# Side-chain changes in a minibinder against an archaeal 5'-deoxynucleotidase

The target was a 5'-deoxynucleotidase from a Candidatus Aenigmatarchaeota archaeon. The site spanned helices and loops, mixing exposed backbone and small hydrophobic patches with many charged side chains.

Target sequence: MNLLDFAKKVSELKDLKRTGWVQRGVRDPESVADHSFMLAILAYVYSKKLGLDSSKAVKLALIHDICEVYSGDIADKIRDEDQVVPNSKKRELEEQGLKKIVSFLPEDLAKEIYDLWEDFEYRKSKEAELVKDLDKLEMCMQALKYSEKHEDLEEFFEDGKLNIKTPEIKKVFEKIFKEFDSRG

Starting binder, 69 residues: SEEDEVDLVVHFVVQAMVNLNKEKMEEGERKVKAVKNPNVVRQVIRRLRKFAKRMPYRDEHLAFIDRMQ

Backbone model:
Amino acid sequence: MNLLDFAKKVSELKDLKRTGWVQRGVRDPESVADHSFMLAILAYVYSKKLGLDSSKAVKLALIHDICEVYSGDIADKIRDEDQVVPNSKKRELEEQGLKKIVSFLPEDLAKEIYDLWEDFEYRKSKEAELVKDLDKLEMCMQALKYSEKHEDLEEFFEDGKLNIKTPEIKKVFEKIFKEFDSRG
Amino acid sequence: SEEDEVDLVVHFVVQAMVNLNKEKMEEGERKVKAVKNPNVVRQVIRRLRKFAKRMPYRDEHLAFIDRMQ
Repeated sequence: MNLLDFAKKVSELKDLKRTGWVQRGVRDPESVADHSFMLAILAYVYSKKLGLDSSKAVKLALIHDICEVYSGDIADKIRDEDQVVPNSKKRELEEQGLKKIVSFLPEDLAKEIYDLWEDFEYRKSKEAELVKDLDKLEMCMQALKYSEKHEDLEEFFEDGKLNIKTPEIKKVFEKIFKEFDSRG
Repeated sequence: SEEDEVDLVVHFVVQAMVNLNKEKMEEGERKVKAVKNPNVVRQVIRRLRKFAKRMPYRDEHLAFIDRMQ
């Protein structure tokens, strides 16, 4: 157990650039930590609005990408052929990274974080379903911002359109998409 | 598999380039040079060049990739 090493390693999320934006020529993209912070804010607000467990939703958001300090940010794509690694390999790398990062923690906390990651990854709870949708919504909000100076961002909105399921989140997505579309 | 090896090596090097991480870029170069299967090397280089052309600092990344061969 080494809490200092845990904190040092997780802090690397502040320096880990989001691969999907760099692939579109964004020079100074948000970090994984930036994304996770914004996602946690959305998780808090929308879980409260929807009568869900907000403490759990915030935890899911904060920890969902911590494995990336080891796995790297493996960008999701609409189609499997567009990914650098297949989904099964992506999950394997992420699970290995997660096991490494939680190994610094006491057993009970390590298990809690692993269970939250698994819940998020496989959409096991209503909170995980919400946070998954918010993850895509947050990505679309960021894409809208970058679309002021960058092209070829439509893929992110196509992904949001296909995959956001929660009705309340869909309504917000449609407003974001309408704004994006009005600029084209 | 051959595809798995290509995917993992490309992933490692792309992460190093995305983050402008000199130490990981040097490690990535060593990983590519250690690949024994020439088909894997060709596929890795082709995919890395495709990624670099879409990234900021394109010419620097392309020069880096050229050193791997």

Binder helix 1 lay across target T19, S71 to I74, V84, V85 and L93, while helix 3 and the following loop met target V22 to R27. All structures and outcomes here came from computation, and none was checked by experiment. Each variant was made from the parent sequence, meaning the best design up to that point. Residues belong to the binder unless marked as the target's.

## Along helix 1

V14H+M25I+A34G was predicted to be helpful and became the parent sequence. V14 had made no lasting contact, whereas the larger histidine reached target Q23 and V84, and several neighbouring contacts shifted. Positions 25 and 34, in helix 2, had no steady contact before or after. H14 was thus the likeliest contributor, although it was not tested alone.

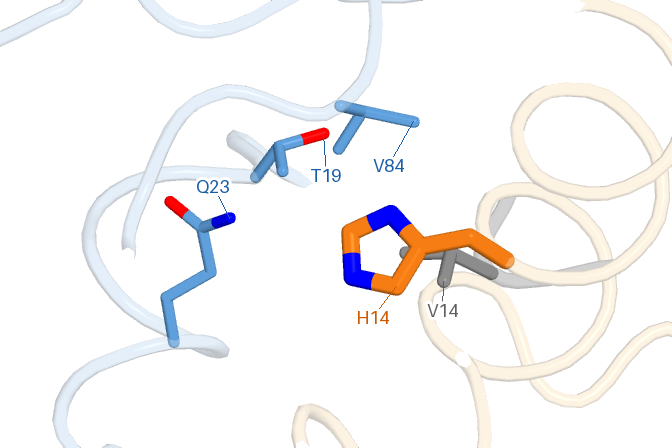
V14H is shown with the old side chain in gray, the new one in orange, and target T19, Q23 and V84 in blue. Dashes in these pictures mark polar contacts in a single prediction; some don't hold up in repeat predictions, and the text doesn't count them.

With D4E, computed binding went up, and the mutation was kept. Both acids only grazed target K89 in this comparison, and D7 lost its packing against target P86. The contacts did not explain the gain.

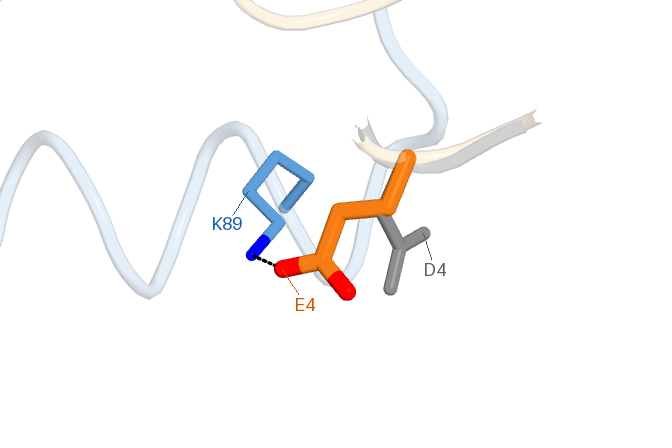
D4E is shown beside target K89.

D7S+H14M+L20E was far inferior by the score and was dropped. S7 gained a hydrogen bond to the backbone of target V84, M14 touched target Q23 and V84 as histidine had, and E20 gave up leucine's faint contact with target K17. Little visible was lost, so the reason for so large a drop remained unclear.

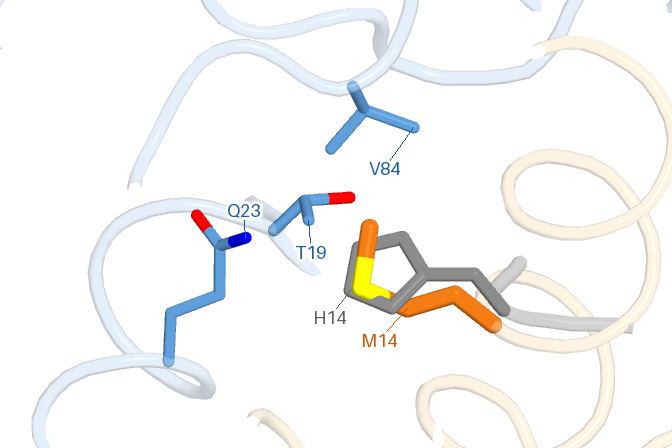
H14M appears with target T19, Q23 and V84.

H14F+Q15N+Y57D was expected to be a much weaker binder. Q15 had hydrogen-bonded to target T19 and the backbone of target D73; asparagine, one carbon shorter, kept only the latter bond. F14 lay against target T19 and Q23 instead of Q23 and V84. In the loop, D57 replaced tyrosine's packing and hydrogen bond to target R27 with a salt bridge. Any of these exchanges could have been costly, and none was kept.

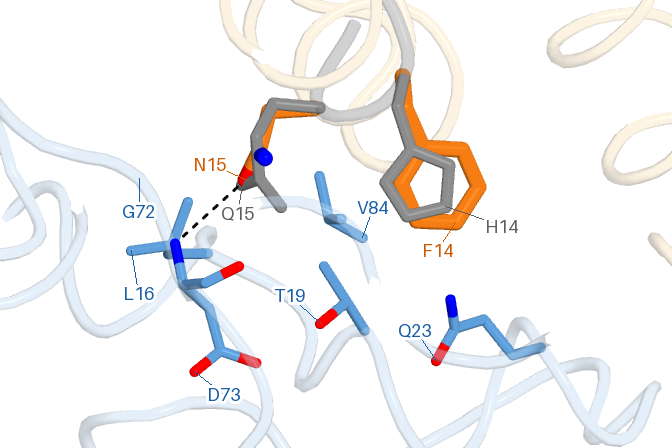
Q15N and H14F are drawn among target T19, Q23, G72, D73 and V84.

## Helix 3 and its neighbours at the interface

R54E sent computed binding sharply down. R54 had sat near the like charge of target R24, but also formed salt bridges with target E81 and D82 and a backbone hydrogen bond with target G25. Glutamate paired with target R24 and lost those interactions. In this parent sequence, relieving the repulsion apparently did not repay what was given up.

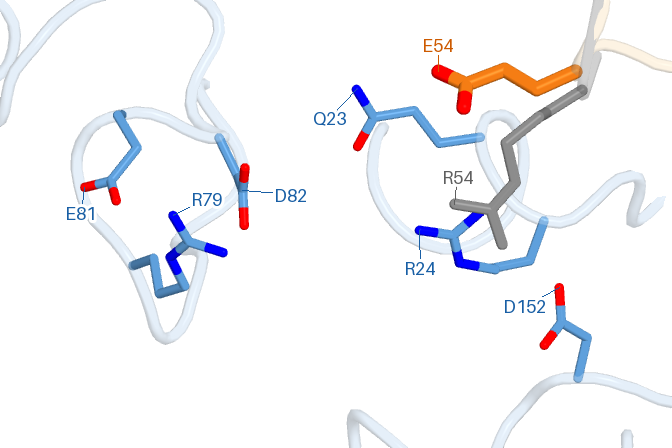
R54E is shown near target R24, R79, E81 and D82.

L8Y+N19D+R47Q was predicted to be very harmful. The binder could no longer be placed reliably, so only the old contacts offered clues. L8 had rested on target K89 and L93, while N19 and R47 had hydrogen-bonded to the target backbone at K17 and V84, respectively. Aspartate lacks asparagine's donor group, which was one possible cause among several.

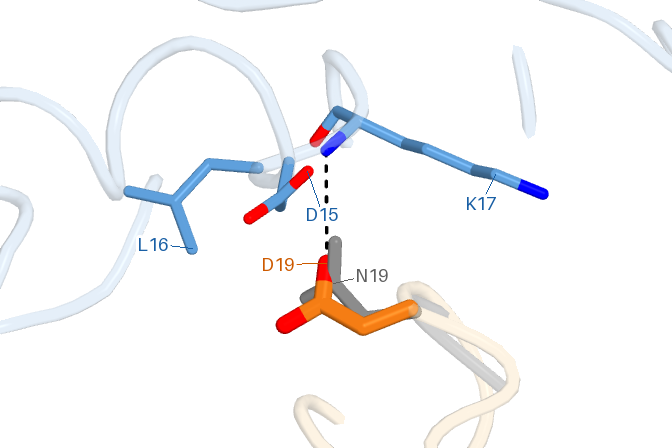
N19D appears beside target D15, L16 and K17.

F51L was predicted to be harmless but brought no gain, so the parent sequence stayed. Leucine covered target V84 as phenylalanine had, and V10 joined in against the same valine. This patch seemed not to require an aromatic ring.

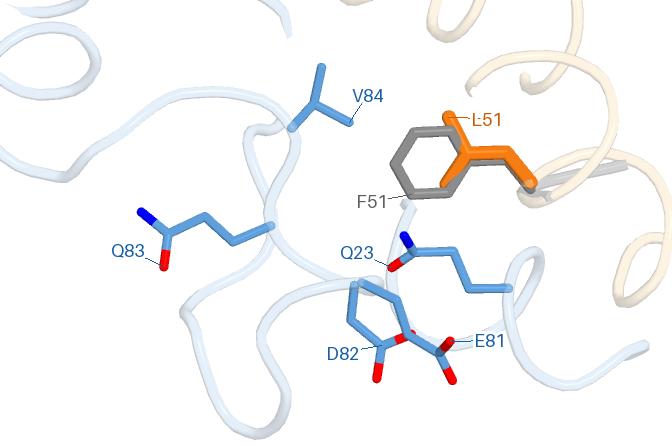
F51L is drawn with target Q23 and E81 to V84.

For E4V+V10F+Q15N, computed binding went far down, and no dependable pose emerged. E4 and V10 had only brushed target K89 and V84, respectively, whereas Q15 had been closely engaged with target T19, G72 and D73. Q15N had again appeared in a poor variant, but crowding by F10 or loss of the acid at position 4 could also have been responsible.

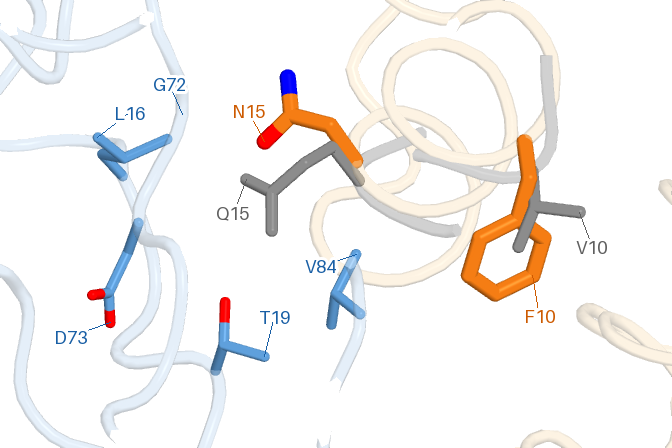
Q15N and V10F are shown with target T19, G72, D73 and V84.

L8T+L20I+R54M was inferior by the score. The small, polar T8 lost leucine's packing on target L93 and scarcely reached target K89, while position 20 stayed marginal. M54 kept the backbone bond to target G25 and leaned on target E81, but could form no salt bridges. Lost packing and lost charge pairing were both plausible costs.

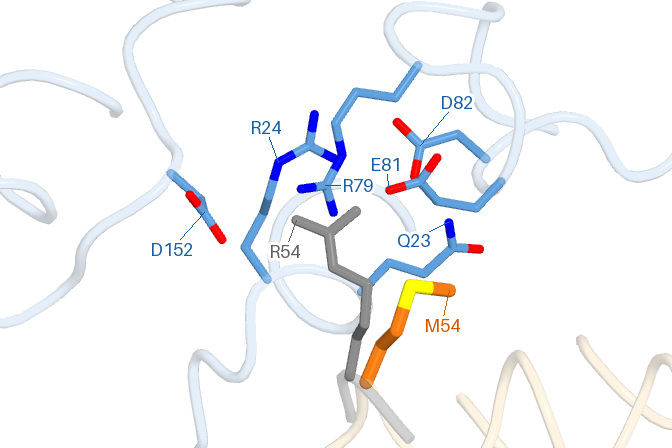
R54M appears among target R24, R79, E81 and D82.

## The loop after helix 3 and the edges of the site

P56I was expected to give a weaker binder and was discarded. Proline had nestled against target V22, G25 and R27, of which isoleucine retained only G25. New hydrogen bonds from H14 and F51 to target Q23 did not make up the difference. The proline ring probably supplied both a close fit and a constraint on the loop's shape.

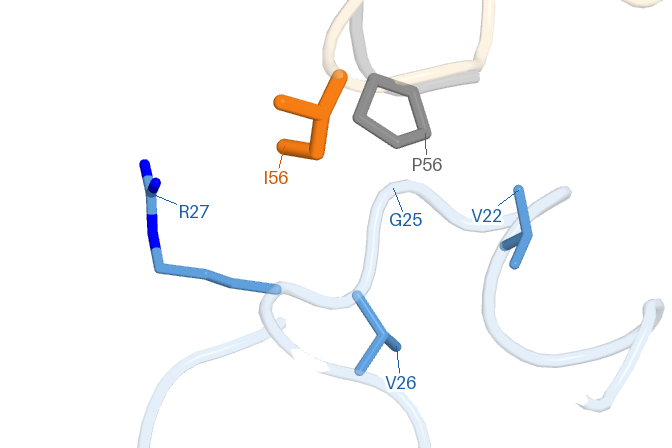
P56I is shown against target V22, G25, V26 and R27.

D7Y+F51L+R54E was superior by the score and was carried forward. Y7 packed against target P86, which aspartate had hardly reached; aromatic rings often sit well on proline. L51 stayed on target V84, and E54 now packed against and hydrogen-bonded to target Q23 in place of arginine's contacts. R47 lost its bond to the target backbone.

Separately, F51L had been neutral and R54E very harmful in the predictions. That pointed to Y7, or to a different environment for E54 in this combination, but no variant isolated D7Y.

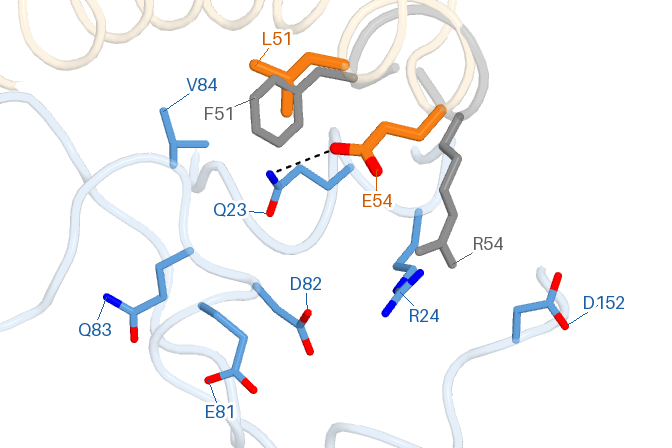
R54E and F51L are drawn with target Q23, R24, E81, D82 and V84.

E4R left computed binding about the same and was not adopted. In this parent sequence, E4 formed a salt bridge with target K89 but also lay near the like charge of target E92. Arginine made no persistent contact, so an attraction and a repulsion may have disappeared together.

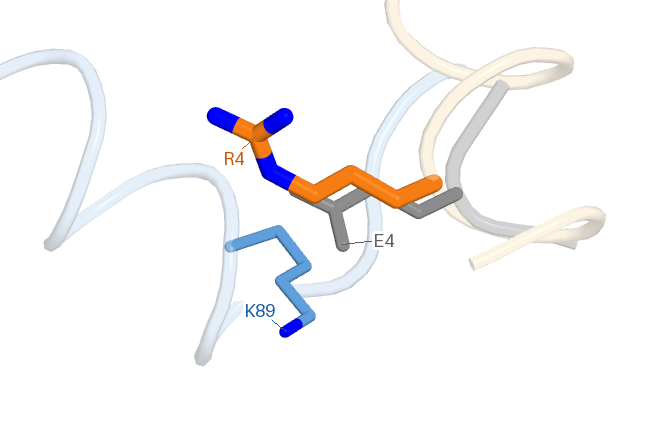
E4R appears next to target K89.

E54R+M55F was expected to be a stronger binder and became the parent sequence. Position 54 traded its contact with target Q23 for salt bridges to target D82 and E155, despite nearby target R24 and R79. M55 had touched only target V22, whereas F55 lay against target Q23, R24, K77 and D82, whose side-chain carbons can offer a ring a packing surface. P56 shifted onto target R24 and made a backbone hydrogen bond with target G25. The loop had settled differently, and the credit belonged to the pair.

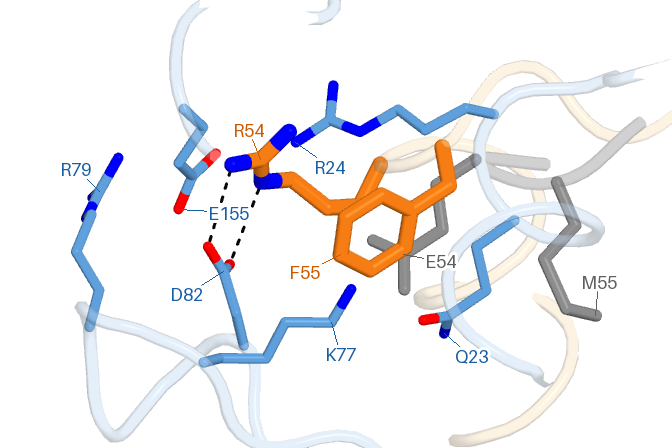
E54R and M55F are shown with target Q23, R24, K77, R79, D82 and E155, with the old binder laid onto the new pose.

V18K+F55Y+Y57R was predicted to be severely harmful, and its placement on the target was uncertain. V18 had packed against target T19 and V22, and Y57 against target V22 and Q23. Putting positive charges at these packing positions, near target R24 and R27, may have been unfavorable. The effect of the added hydroxyl at position 55 could not be separated out.

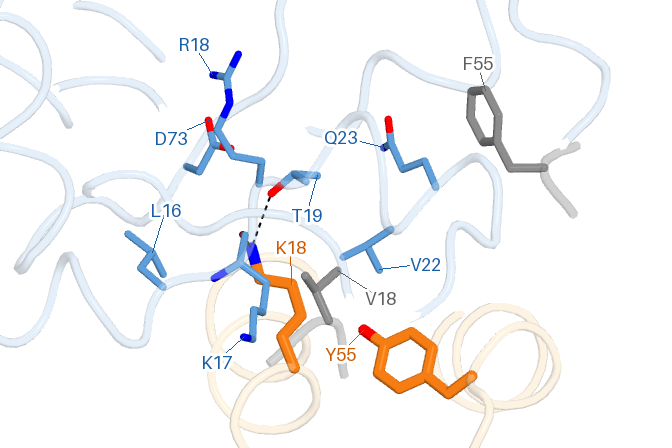
V18K and F55Y appear with target K17, T19, V22, Q23 and D73.

Computed binding also went steeply down with L51E+F55H. E51 abandoned leucine's hydrophobic contact with target V84 and only skimmed target Q23. H55 left phenylalanine's site for target V22, P56 returned to target G25 and R27, and R54 lost its salt bridges. Together, the more polar side chains seemed to undo the loop's new arrangement.

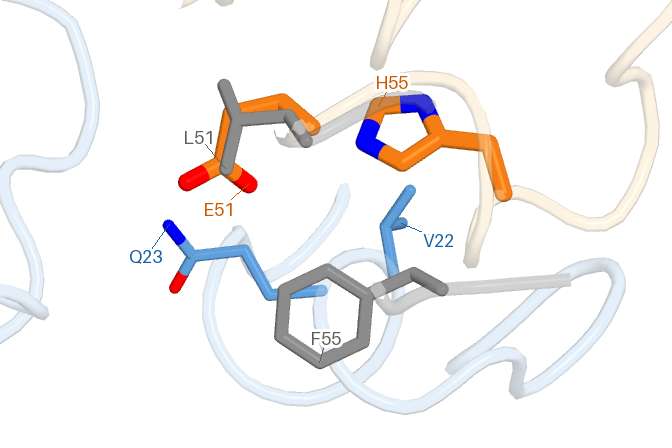
F55H and L51E are drawn near target V22 and Q23, with the old binder laid onto the new pose.

L8K+N19L+F55L was far inferior by the score, with no trustworthy pose to inspect. It put a charge where L8 had met target L93, removed the amide through which N19 could bond to the backbone of target K17, and took away the broadly packed F55 ring. The damage could not be assigned to one mutation.

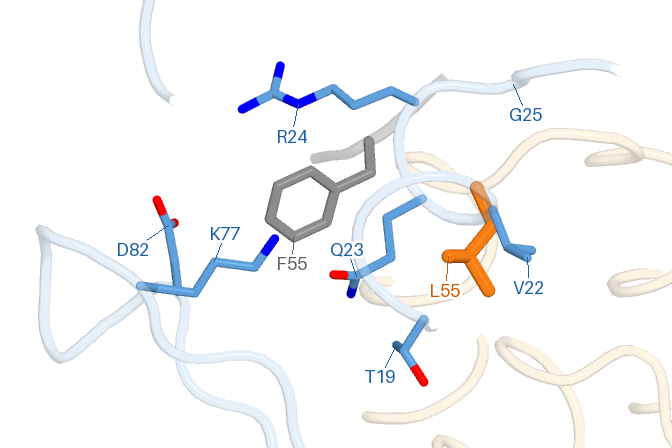
F55L is shown with target Q23, R24, K77 and D82, with the variant laid onto the earlier design's pose.

R54L+F55P+R58Q was expected to bind much more weakly. L54 packed against target Q23 and R24 but could not replace arginine's salt bridges. P55 kept none of phenylalanine's contacts, and Q58 lost R58's packing on target G25 and R27 and its hydrogen bond to the target backbone. P56 and Y57 found other contacts, but much of the loop's hold appeared to be gone, and the parent sequence stood.

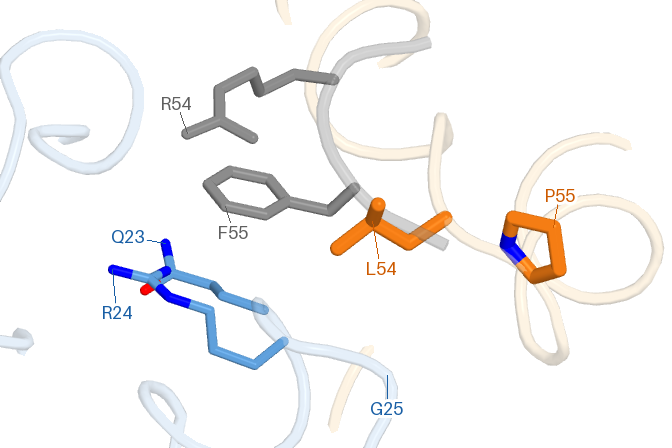
R54L and F55P appear beside target Q23, R24 and G25, with the old binder laid onto the new pose.

## The middle of helix 1

Q15I came out about level by the score and was not kept. Isoleucine stayed against target G72 but lost the hydrogen bonds to target T19 and D73. Meanwhile H11 reached target L93, H14 touched target V84, and K24 bonded to the backbone of target V69, perhaps compensating. Glutamine's hydrogen bonds were therefore dispensable here, which cautioned against blaming the Q15N results simply on a missing bond.

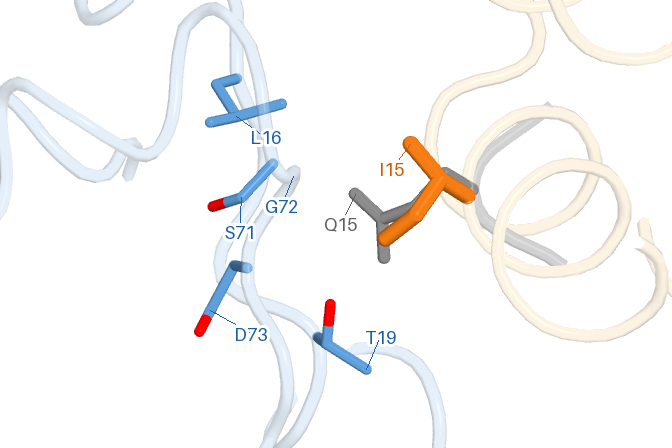
Q15I is drawn with target L16, T19, S71, G72 and D73.

## The interface as a whole

The best design carried D4E+D7Y+V14H+M25I+A34G+F51L+M55F, with position 54 back at its original arginine. It was far superior to the start by the score, and its interface was predicted with confidence.

Final sequence: SEEEEVYLVVHFVHQAMVNLNKEKIEEGERKVKGVKNPNVVRQVIRRLRKLAKRFPYRDEHLAFIDRMQ

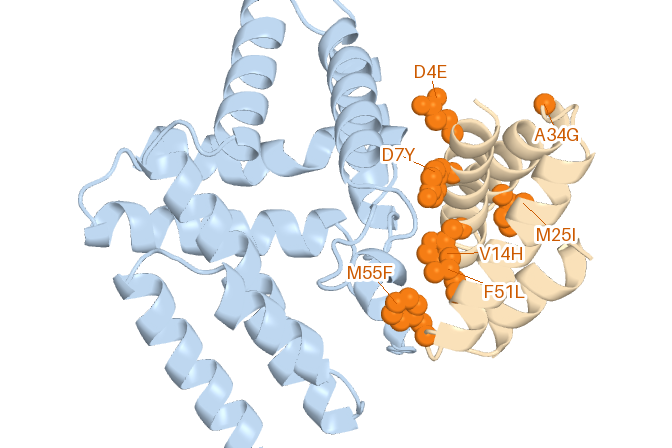
The whole final complex is shown with the target in pale blue, the binder in pale orange, and side chains that differ from the start as orange spheres.

On helix 1, the predictions favored a mixed face. Y7 packed against target P86, L8 and F12 against target L93, H14 against target Q23, and V18 against target T19 and V22. Between them, H11, Q15 and N19 hydrogen-bonded to exposed target backbone, although position 15 also accepted isoleucine.

On helix 3 and its loop, they favored leucine or phenylalanine at 51 for target V84, and R54 together with F55, the arginine reaching target D82 and E155 and the ring lying among target Q23, R24, K77 and D82. Proline was preferred to isoleucine at 56, and Y57 and R58 extended the contact along target V22 to R27.

The predictions disfavored variants that put charges at packing positions 8, 18 or 51, shortened Q15 to asparagine, or replaced N19 or F55, though all of that evidence came from combined mutations. They also argued against choosing a charge from a single neighbour: position 54 faced both acids and bases, and how glutamate fared there depended on the mutations that accompanied it.